Mutating a minibinder against a DUF6398 domain-containing protein

A loop phenylalanine, met by both helices of the starting binder's interface, marks this site on the DUF6398 domain-containing protein from Altarchaeum. All structures and binding outcomes here are computed predictions, with nothing measured in an assay.

Target sequence: MDAEKKNTKINEVRNFISDFAKENLTKEEEGICIRILEKLSRKKKIDITRTKSDIWAASVIWAFCRANFKSEEGITMDLVSSFFDVKKSTFGNKAGELCKMFKIDFFNPEYTSQKIQESNPLNDVVMTNEGFIVPKDMFSQSPTDNKKTTKKNKDENQKLLF

Starting minibinder, 70 residues: SFNLSPELDMILRIKDLLEIYFYIYKDIQKDFVIRLLKKFKKFVLEFTKKNPDFQKYMIEEIDEMLKELQ

Here is the predicted structure of the unmutated complex.
């Protein structure tokens, strides 16, 4: 793959993302979308030049939107589809692939805005190696210390869901 | 309904986790459990407005747990 052609493609997709963000996203949210694009550009299995730039931009933006509940704030698939003139199924499918590939979801702070992270009640807890959910405030120590304090509870209780 | 979007399914999974935490810890970490449930309720109210039947179900489940604690 030609490095100059790849760089030109990445810049084109970045510009599409920035154009959408001017009207629809915060600078923080735009930055998250750009980070997703950067991770995509480093994936050796994917030739970013084989897909149109507007499709990539719509797909990256929608992957972000899914993880950040942006449809509840009015950024729907219809809005993204109209902005880029791309079919919902096309960027929806690619967004799903991106989400799976990079683990883009509500639980991953790398891909969620500060607003979403602060709203997530699971930010206040940690899962132990045994699968228990406990308050972060209880553990200022290593996971080994957690084993000492939870060892007996593990033997007597299966307290945590799956 | 049966076929939840990925977003709503994730919210339901969070409720299931918090419900299990409620049953395990309600008597020994009551104030912390109340804080988690109130924070989750606020999240549900803000992020499920376009799905009112789902929101109602979730709020009723959360409020039932809060009522037992308060």
């Amino acid at each position: 793959m030609d490095a100059e052609k790849k760089n030109t493609k990445i810049n084109e997709v970045r510009n599409f993302i920035s154009d959408f963000a001017k009207e629809n996203l915060t600078k923080e949210e735009e930055g998250i979308c750009i980070r997703i694009l950067e991770k995509l550009s480093r994936k050796k299995k994917i030739d970013i030049t084989r897909t149109k730039s507007d499709i990539w931009a719509a797909s990256v933006i929608w992957a972000f939107c899914r993880a950040n509940f942006k449809s509840e704030e009015g950024i729907t698939m219809d809005l993204v589809s109209s902005f880029f003139d791309v079919k919902k199924s096309t960027f929806g499918n690619k967004a799903g692939e991106l989400c799976k590939m990079f683990k883009i979801d509500f639980f991953n702070p790398e891909y969620t805005s500060q607003k979403i992270q602060e709203s997530n009640p699971l930010n206040d807890v940690v899962m132990t190696n045994e699968g228990f959910i406990v308050p972060k405030d209880m553990f200022s120590q290593s996971p080994t210390d957690n084993k000492k304090t939870t060892k007996k509870n593990k033997d007597e209780n299966q307290k945590l869901l799956f | 309904s049966f076929n939840l979007s990925p977003e709503l399914d994730m919210i339901l999974r969070i409720k299931d986790l918090l419900e299990i935490y409620f049953y395990i810890y309600k008597d020994i970490q009551k104030d912390f459990v109340i804080r988690l449930l109130k924070k989750f309720k606020k999240f549900v109210l803000e992020f499920t407005k376009k799905n009112p039947d789902f929101q109602k179900y979730m709020i009723e489940e959360i409020d039932e747990m809060l009522k037992e604690l308060q």

That phenylalanine is the target's Phe69, contacted by binder Glu7 and Ile11 in helix 1 and Phe43 and Phe47 in helix 2. The site continues across target Phe106, Phe107, Pro121, Leu122 and Ile133. Each binder mutant is compared with its parent, the best design so far, and only improvements are carried forward.

How does p.Glu7Asp + p.Leu17Tyr + p.Phe47Arg change binding?

Prediction: It erodes binding. In the parent, Glu7 meets target Phe69, Leu17 meets target Ile133, and Phe47 lies against target Phe69 and Ile116. Charged arginine may suit that greasy patch poorly, but the mutant cannot be placed reliably, and no single mutation can be blamed.

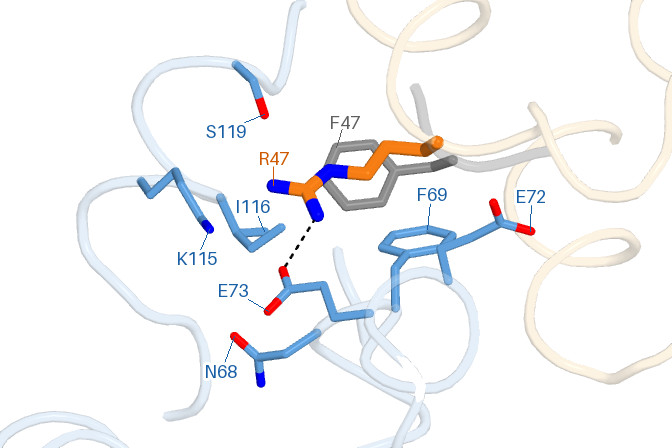
Binder p.Phe47Arg, old side chain gray and new orange, with target residues including Phe69 and Ile116 in blue. Throughout, dashed lines are the polar contacts of just the one model drawn; the discussion ignores those that don't recur across predictions.

Does p.Met10Phe + p.Phe43Ser + p.Lys50Tyr damage the interface?

Prediction: Yes, binding likely suffers. The parent's Met10 contacts target Phe106 and Phe107, its Phe43 contacts target Phe69, Phe106 and Ser119, and its Lys50 hydrogen-bonds to target Ser71 and Glu72. Serine probably cannot replace an aromatic ring's packing, though the mutant's pose is too uncertain to tell.

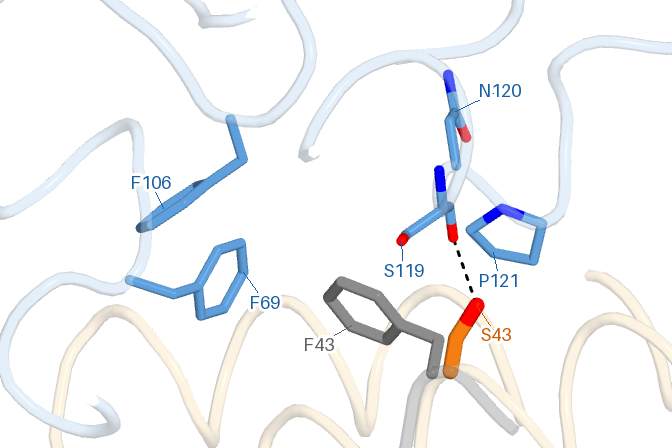
Binder p.Phe43Ser with target Phe69, Phe106 and Ser119.

How would you rate p.Leu17Ile?

Prediction: Neutral, most likely. This helix 1 side chain shifts from target Ile133 to Leu122, while binder Tyr25 gains a hydrogen bond to the target's Ile133 backbone. Exchanging one hydrophobic partner for another appears to be an even trade.

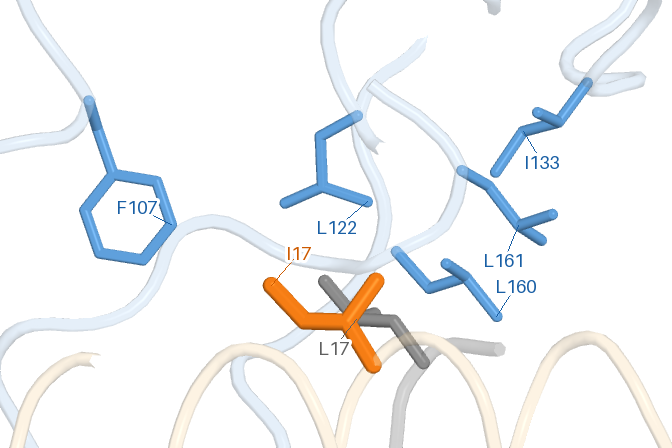
Binder p.Leu17Ile with target Phe107, Leu122 and Ile133.

Is p.Ile20Val a good or bad idea?

Prediction: Neither, as modelled binding holds steady. Neither side chain keeps in contact with the target from this helix 1 position, so trimming a carbon plausibly costs nothing.

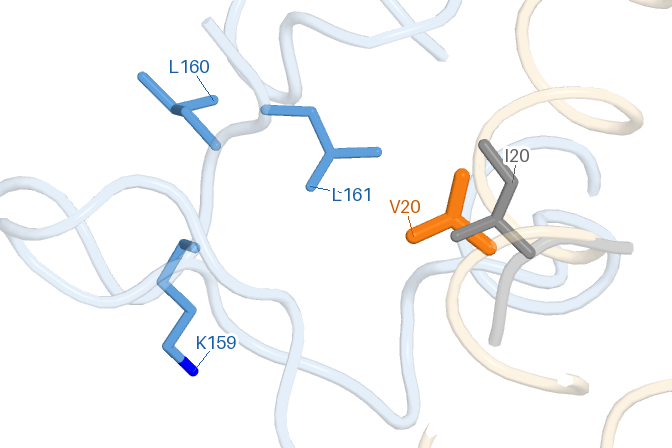
Binder p.Ile20Val with target Lys159, Leu160 and Leu161.

What does p.Pro6Ile + p.Phe47Lys + p.Thr48His do to binding?

Prediction: It erodes binding severely. The parent's Pro6 and Thr48 only graze the target, whereas Phe47 rests on target Phe69 and Ile116. A charge at position 47 is again a suspect, but the mutations come together and give no dependable pose.

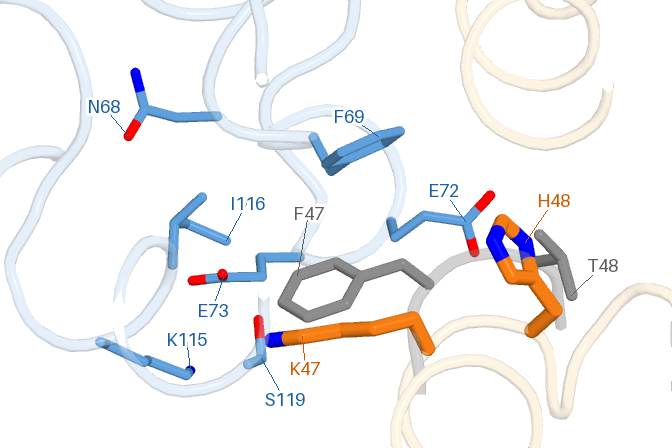
Binder p.Phe47Lys + p.Thr48His with target Phe69, Glu72 and Ile116.

Would p.Ile20Met + p.Phe40Ile + p.Phe47Ile hurt the interface?

Prediction: Yes, binding likely weakens. Helix 2 gives up the rings that cover target Pro121, from position 40, and Phe69 and Ile116, from position 47. Isoleucine is hydrophobic but may lack the reach; the mutant's own contacts remain unresolved.

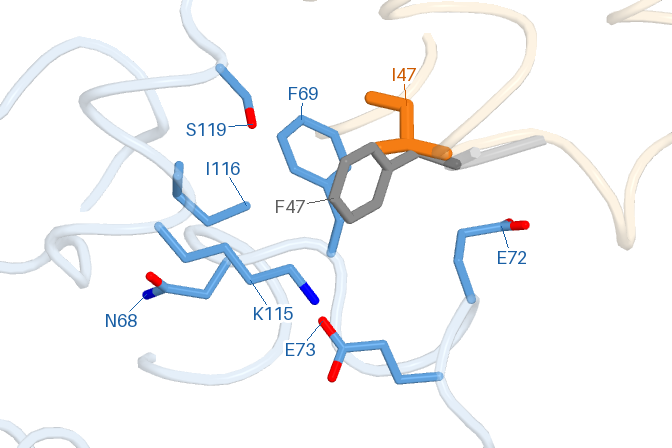
Binder p.Phe47Ile with target Phe69, Ile116 and Ser119.

How does p.Ile14Phe rate?

Prediction: Most likely neutral. In helix 1, Ile14 touches target Phe106, Phe107 and Leu122. The phenylalanine exchanges Phe106 for Pro121 and keeps the others, so this parent seems to accommodate the bulk without profiting from it.

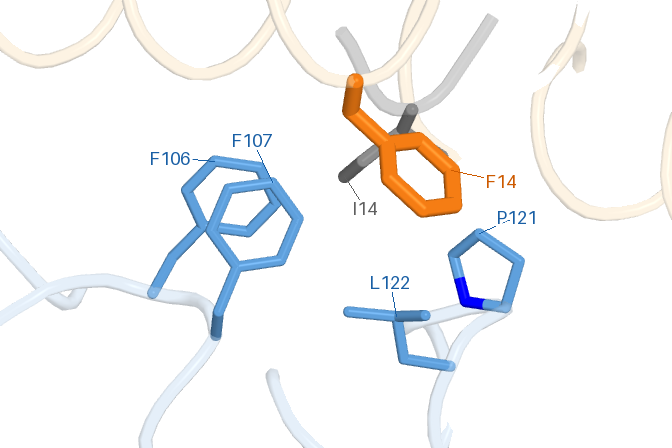
Binder p.Ile14Phe with target Phe106, Phe107, Pro121 and Leu122.

Good idea or bad: p.Leu18Ile + p.Phe47Tyr + p.Thr48Ser?

Prediction: Good idea. Computed affinity rises, and this mutant becomes the parent. Binder Ile18 settles against target Leu122, which leucine only brushed. Binder Tyr47 keeps target Phe69 and Ile116 and adds Ser119, while Ser48 stays marginal. A ring with a polar tip may suit that mixed surface, although the credit cannot be divided.

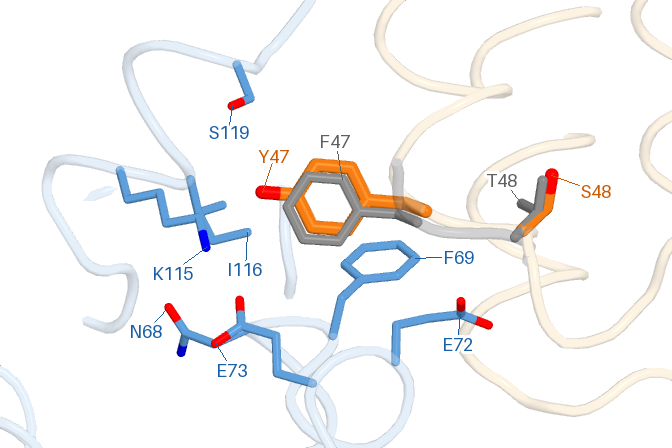
Binder p.Phe47Tyr + p.Thr48Ser with target Phe69, Glu72, Ile116 and Ser119.

How does p.Ile14Phe change binding in this parent?

Prediction: It weakens binding sharply. Both side chains reach target Phe106, Phe107, Pro121 and Leu122, but binder Ile18 loses target Leu122, and binder Tyr47 loses target Ser119. A ring tolerated earlier may now compete for room with neighboring Ile18.

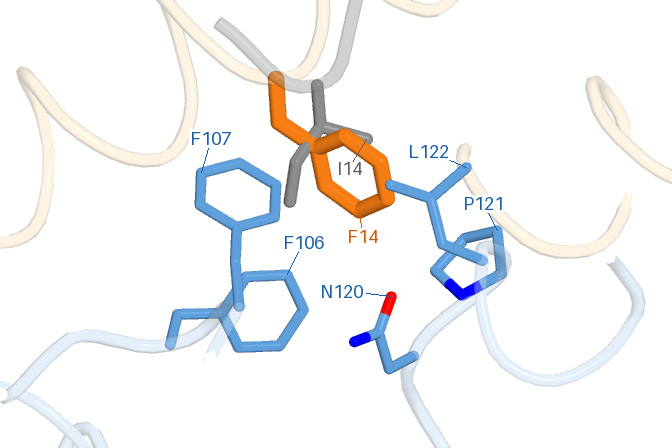
Binder p.Ile14Phe with target Phe106, Phe107, Asn120, Pro121 and Leu122.

Does p.Lys50Leu harm the interface?

Prediction: No, it likely benefits binding, and it is carried forward. This loop residue keeps its packing and backbone hydrogen bond with target Glu72 and now also lies against target Ser71. A backbone bond needs no positive charge, and leucine may simply fit more snugly.

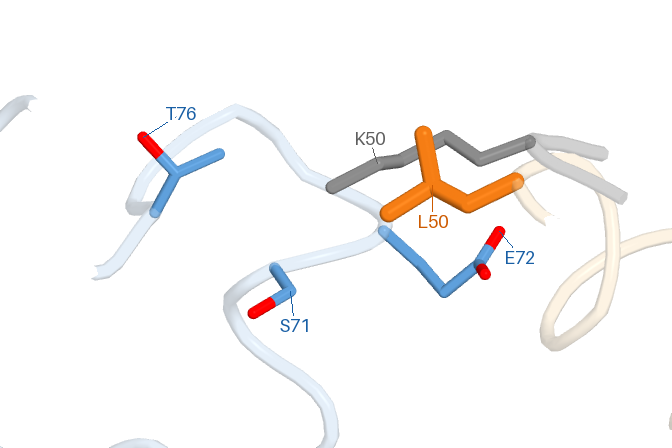
Binder p.Lys50Leu with target Ser71, Glu72 and Thr76.

What is the verdict on p.Glu7Phe?

Prediction: Harmful, most likely. The ring meets the same target residues as the glutamate, Phe69 and Phe106. Although binder Met10 gains contacts, Ile11 loses target Phe69 and Pro6 loses target Arg66, suggesting that the ring displaces its helix 1 neighbors.

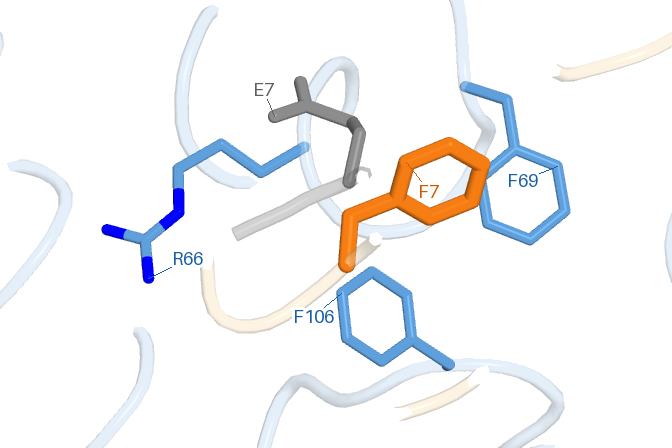
Binder p.Glu7Phe with target Arg66, Phe69 and Phe106.

Is p.Ile14Ala a good or bad move?

Prediction: A good one. Expected affinity rises, making this the parent. Alanine keeps target Phe107 and gives up Pro121 and Leu122, while binder Met10 gains target Phe69, Asp105 and Phe107. A small residue here may let helix 1 seat its methionine better.

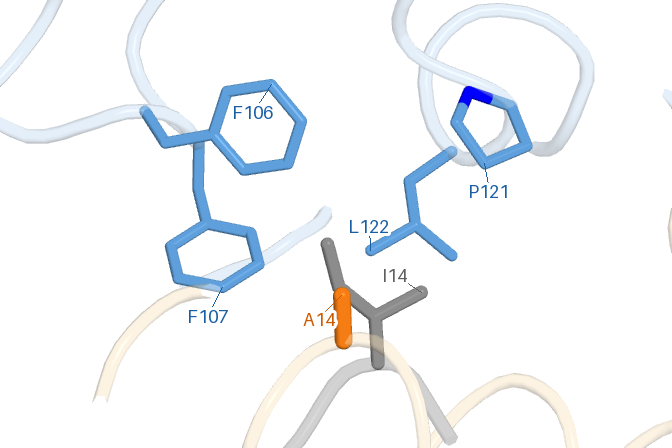
Binder p.Ile14Ala with target Phe106, Phe107, Pro121 and Leu122.

What effect does p.Tyr21Met have?

Prediction: It leaves binding about as is. Methionine keeps this helix 1 position against target Ile133 and adds Val125, while binder Gln29 slips off target Pro135. A flexible hydrophobic chain apparently serves as well as a ring on these target strands.

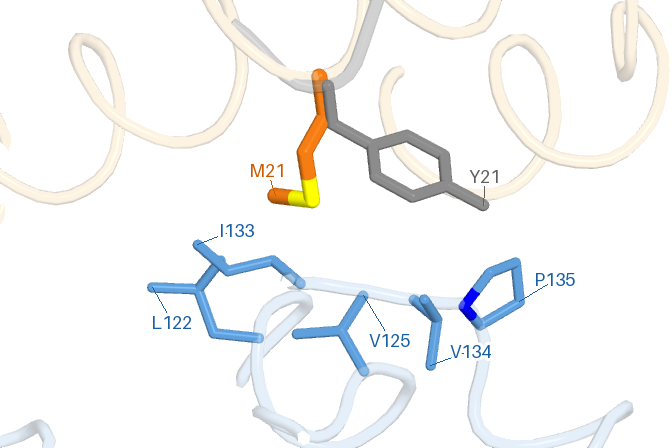
Binder p.Tyr21Met with target Val125, Ile133 and Pro135.

Is the interface damaged by p.Met10Leu + p.Ile18Leu + p.Leu50Tyr?

Prediction: Yes, binding likely suffers greatly. Binder position 10 loses target Phe69, and position 50 loses target Ser71 and the backbone hydrogen bond to Glu72. Position 18 keeps its partners. The losses at either site could matter, but neither is isolated.

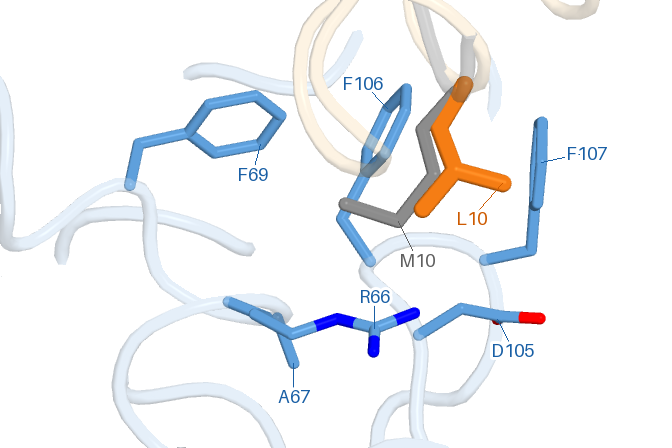
Binder p.Met10Leu with target Phe69, Asp105, Phe106 and Phe107.

How would you judge p.Ile11Phe + p.Tyr21Ser + p.Gln29Trp?

Prediction: Probably harmful. Binder positions 11 and 29 still meet target Phe69 and Pro135 respectively, but Ser21 hardly reaches target Ile133. Binder Met10 also loses target Phe107, and Leu17 loses target Leu122. Thinner hydrophobic cover may explain the combined result.

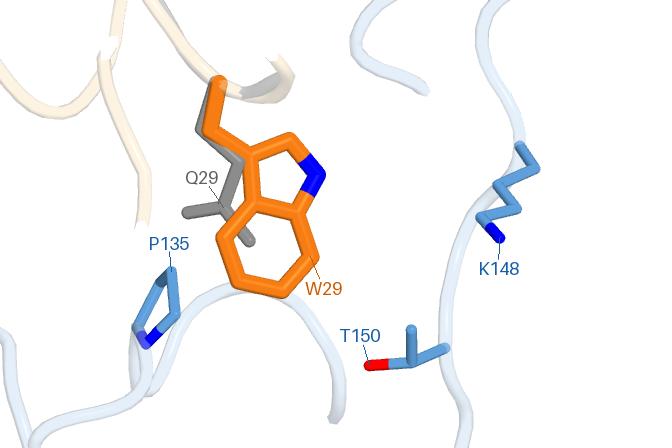
Binder p.Gln29Trp, the old binder overlaid on the new pose, with target Pro135, Lys148 and Thr150.

Good or bad for binding: p.Lys38Glu?

Prediction: Neither, really. Binding is expected to hold. This helix 2 position makes no lasting target contact with either residue, which probably explains why reversing its charge matters so little.

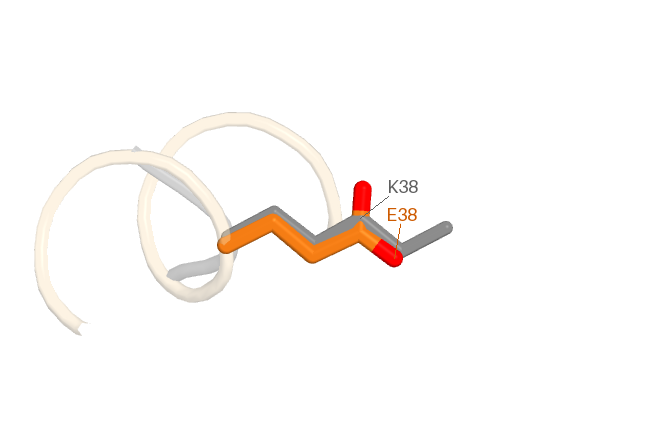
Binder p.Lys38Glu, with no target residue near enough to draw.

How does p.Gln29Leu affect binding?

Prediction: It leaves binding much the same. The binder's loop glutamine leans on target Pro135, which leucine only skims, while binder Tyr21 picks up target Leu122. This loop contact appears dispensable.

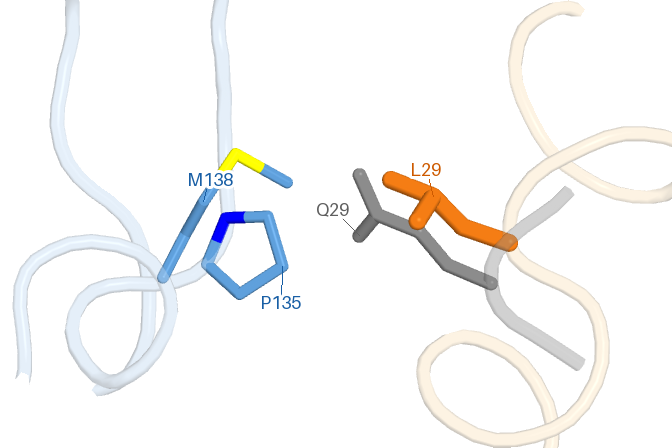
Binder p.Gln29Leu with target Pro135 and Met138.

Does p.Leu36Arg impair the interface?

Prediction: Yes, binding likely falls steeply. In helix 2, leucine sits against target Pro121. Arginine instead hydrogen-bonds to that proline's backbone and forms a salt bridge with target Asp124, which binder Phe32 no longer touches. The polar bonds may not repay the lost packing and the cost of stripping water from a charge.

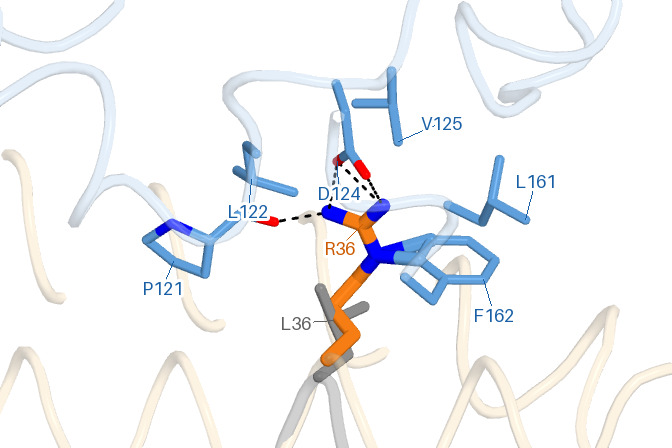
Binder p.Leu36Arg with target Pro121, Leu122, Asp124 and Val125.

What rating does p.Glu7Arg + p.Tyr25Arg + p.Leu50Lys get?

Prediction: Very harmful, most likely. Binder position 7 leaves target Arg66 for a salt bridge with Glu72, and position 25 stays peripheral. Binder Lys50 bonds to target Ser71 but lacks the backbone bond to Glu72. Undoing the favorable leucine probably contributes, though the arginines may share the blame.

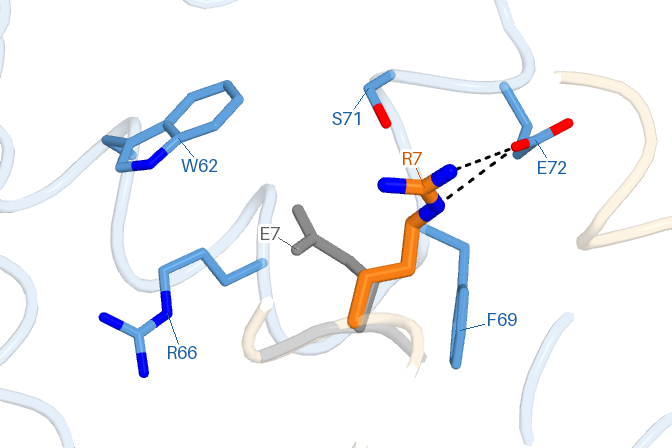
Binder p.Glu7Arg with target Arg66, Phe69 and Glu72.

The best design carries p.Ile14Ala + p.Leu18Ile + p.Phe47Tyr + p.Thr48Ser + p.Lys50Leu. It is predicted to bind far better than the start, with a confidently modelled interface.

Final sequence: SFNLSPELDMILRAKDLIEIYFYIYKDIQKDFVIRLLKKFKKFVLEYSKLNPDFQKYMIEEIDEMLKELQ

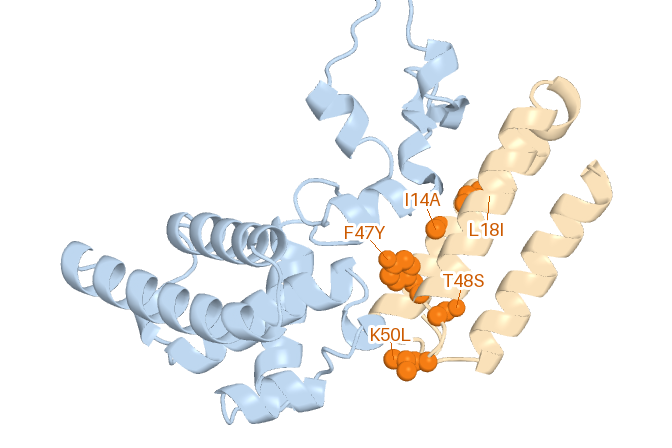
The final complex, target pale blue and binder pale orange, with side chains that differ from the start as orange spheres.

What does this target want from a binder?

The predictions favor closely fitted hydrophobic packing. Binder Met10, Ile11, Phe43 and Tyr47 together cover the target's Phe69, Phe106 and Phe107, with small alanine preferred at position 14. Methionine at 10 and aromatic rings at 43 and 47 look worth keeping, though that evidence comes from combined mutations. Binder Leu17, Ile18, Leu36 and Phe40 supply nonpolar surface around target Pro121 and Leu122, and binder Tyr21 and Phe32 extend it onto the target's strands, with methionine also acceptable at 21. At the edges, binder Lys39 pairs with target Asp124, and leucine is favored at binder position 50, whose backbone bonds to target Glu72.

Binder positions 17, 20, 29 and 38 tolerate the single mutations tried. The predictions argue against arginine at 36, phenylalanine at 7, phenylalanine at 14 in the improved background and, less certainly, a positive charge at 47. A new salt bridge or a larger ring is not expected to help if it disturbs the surrounding packing.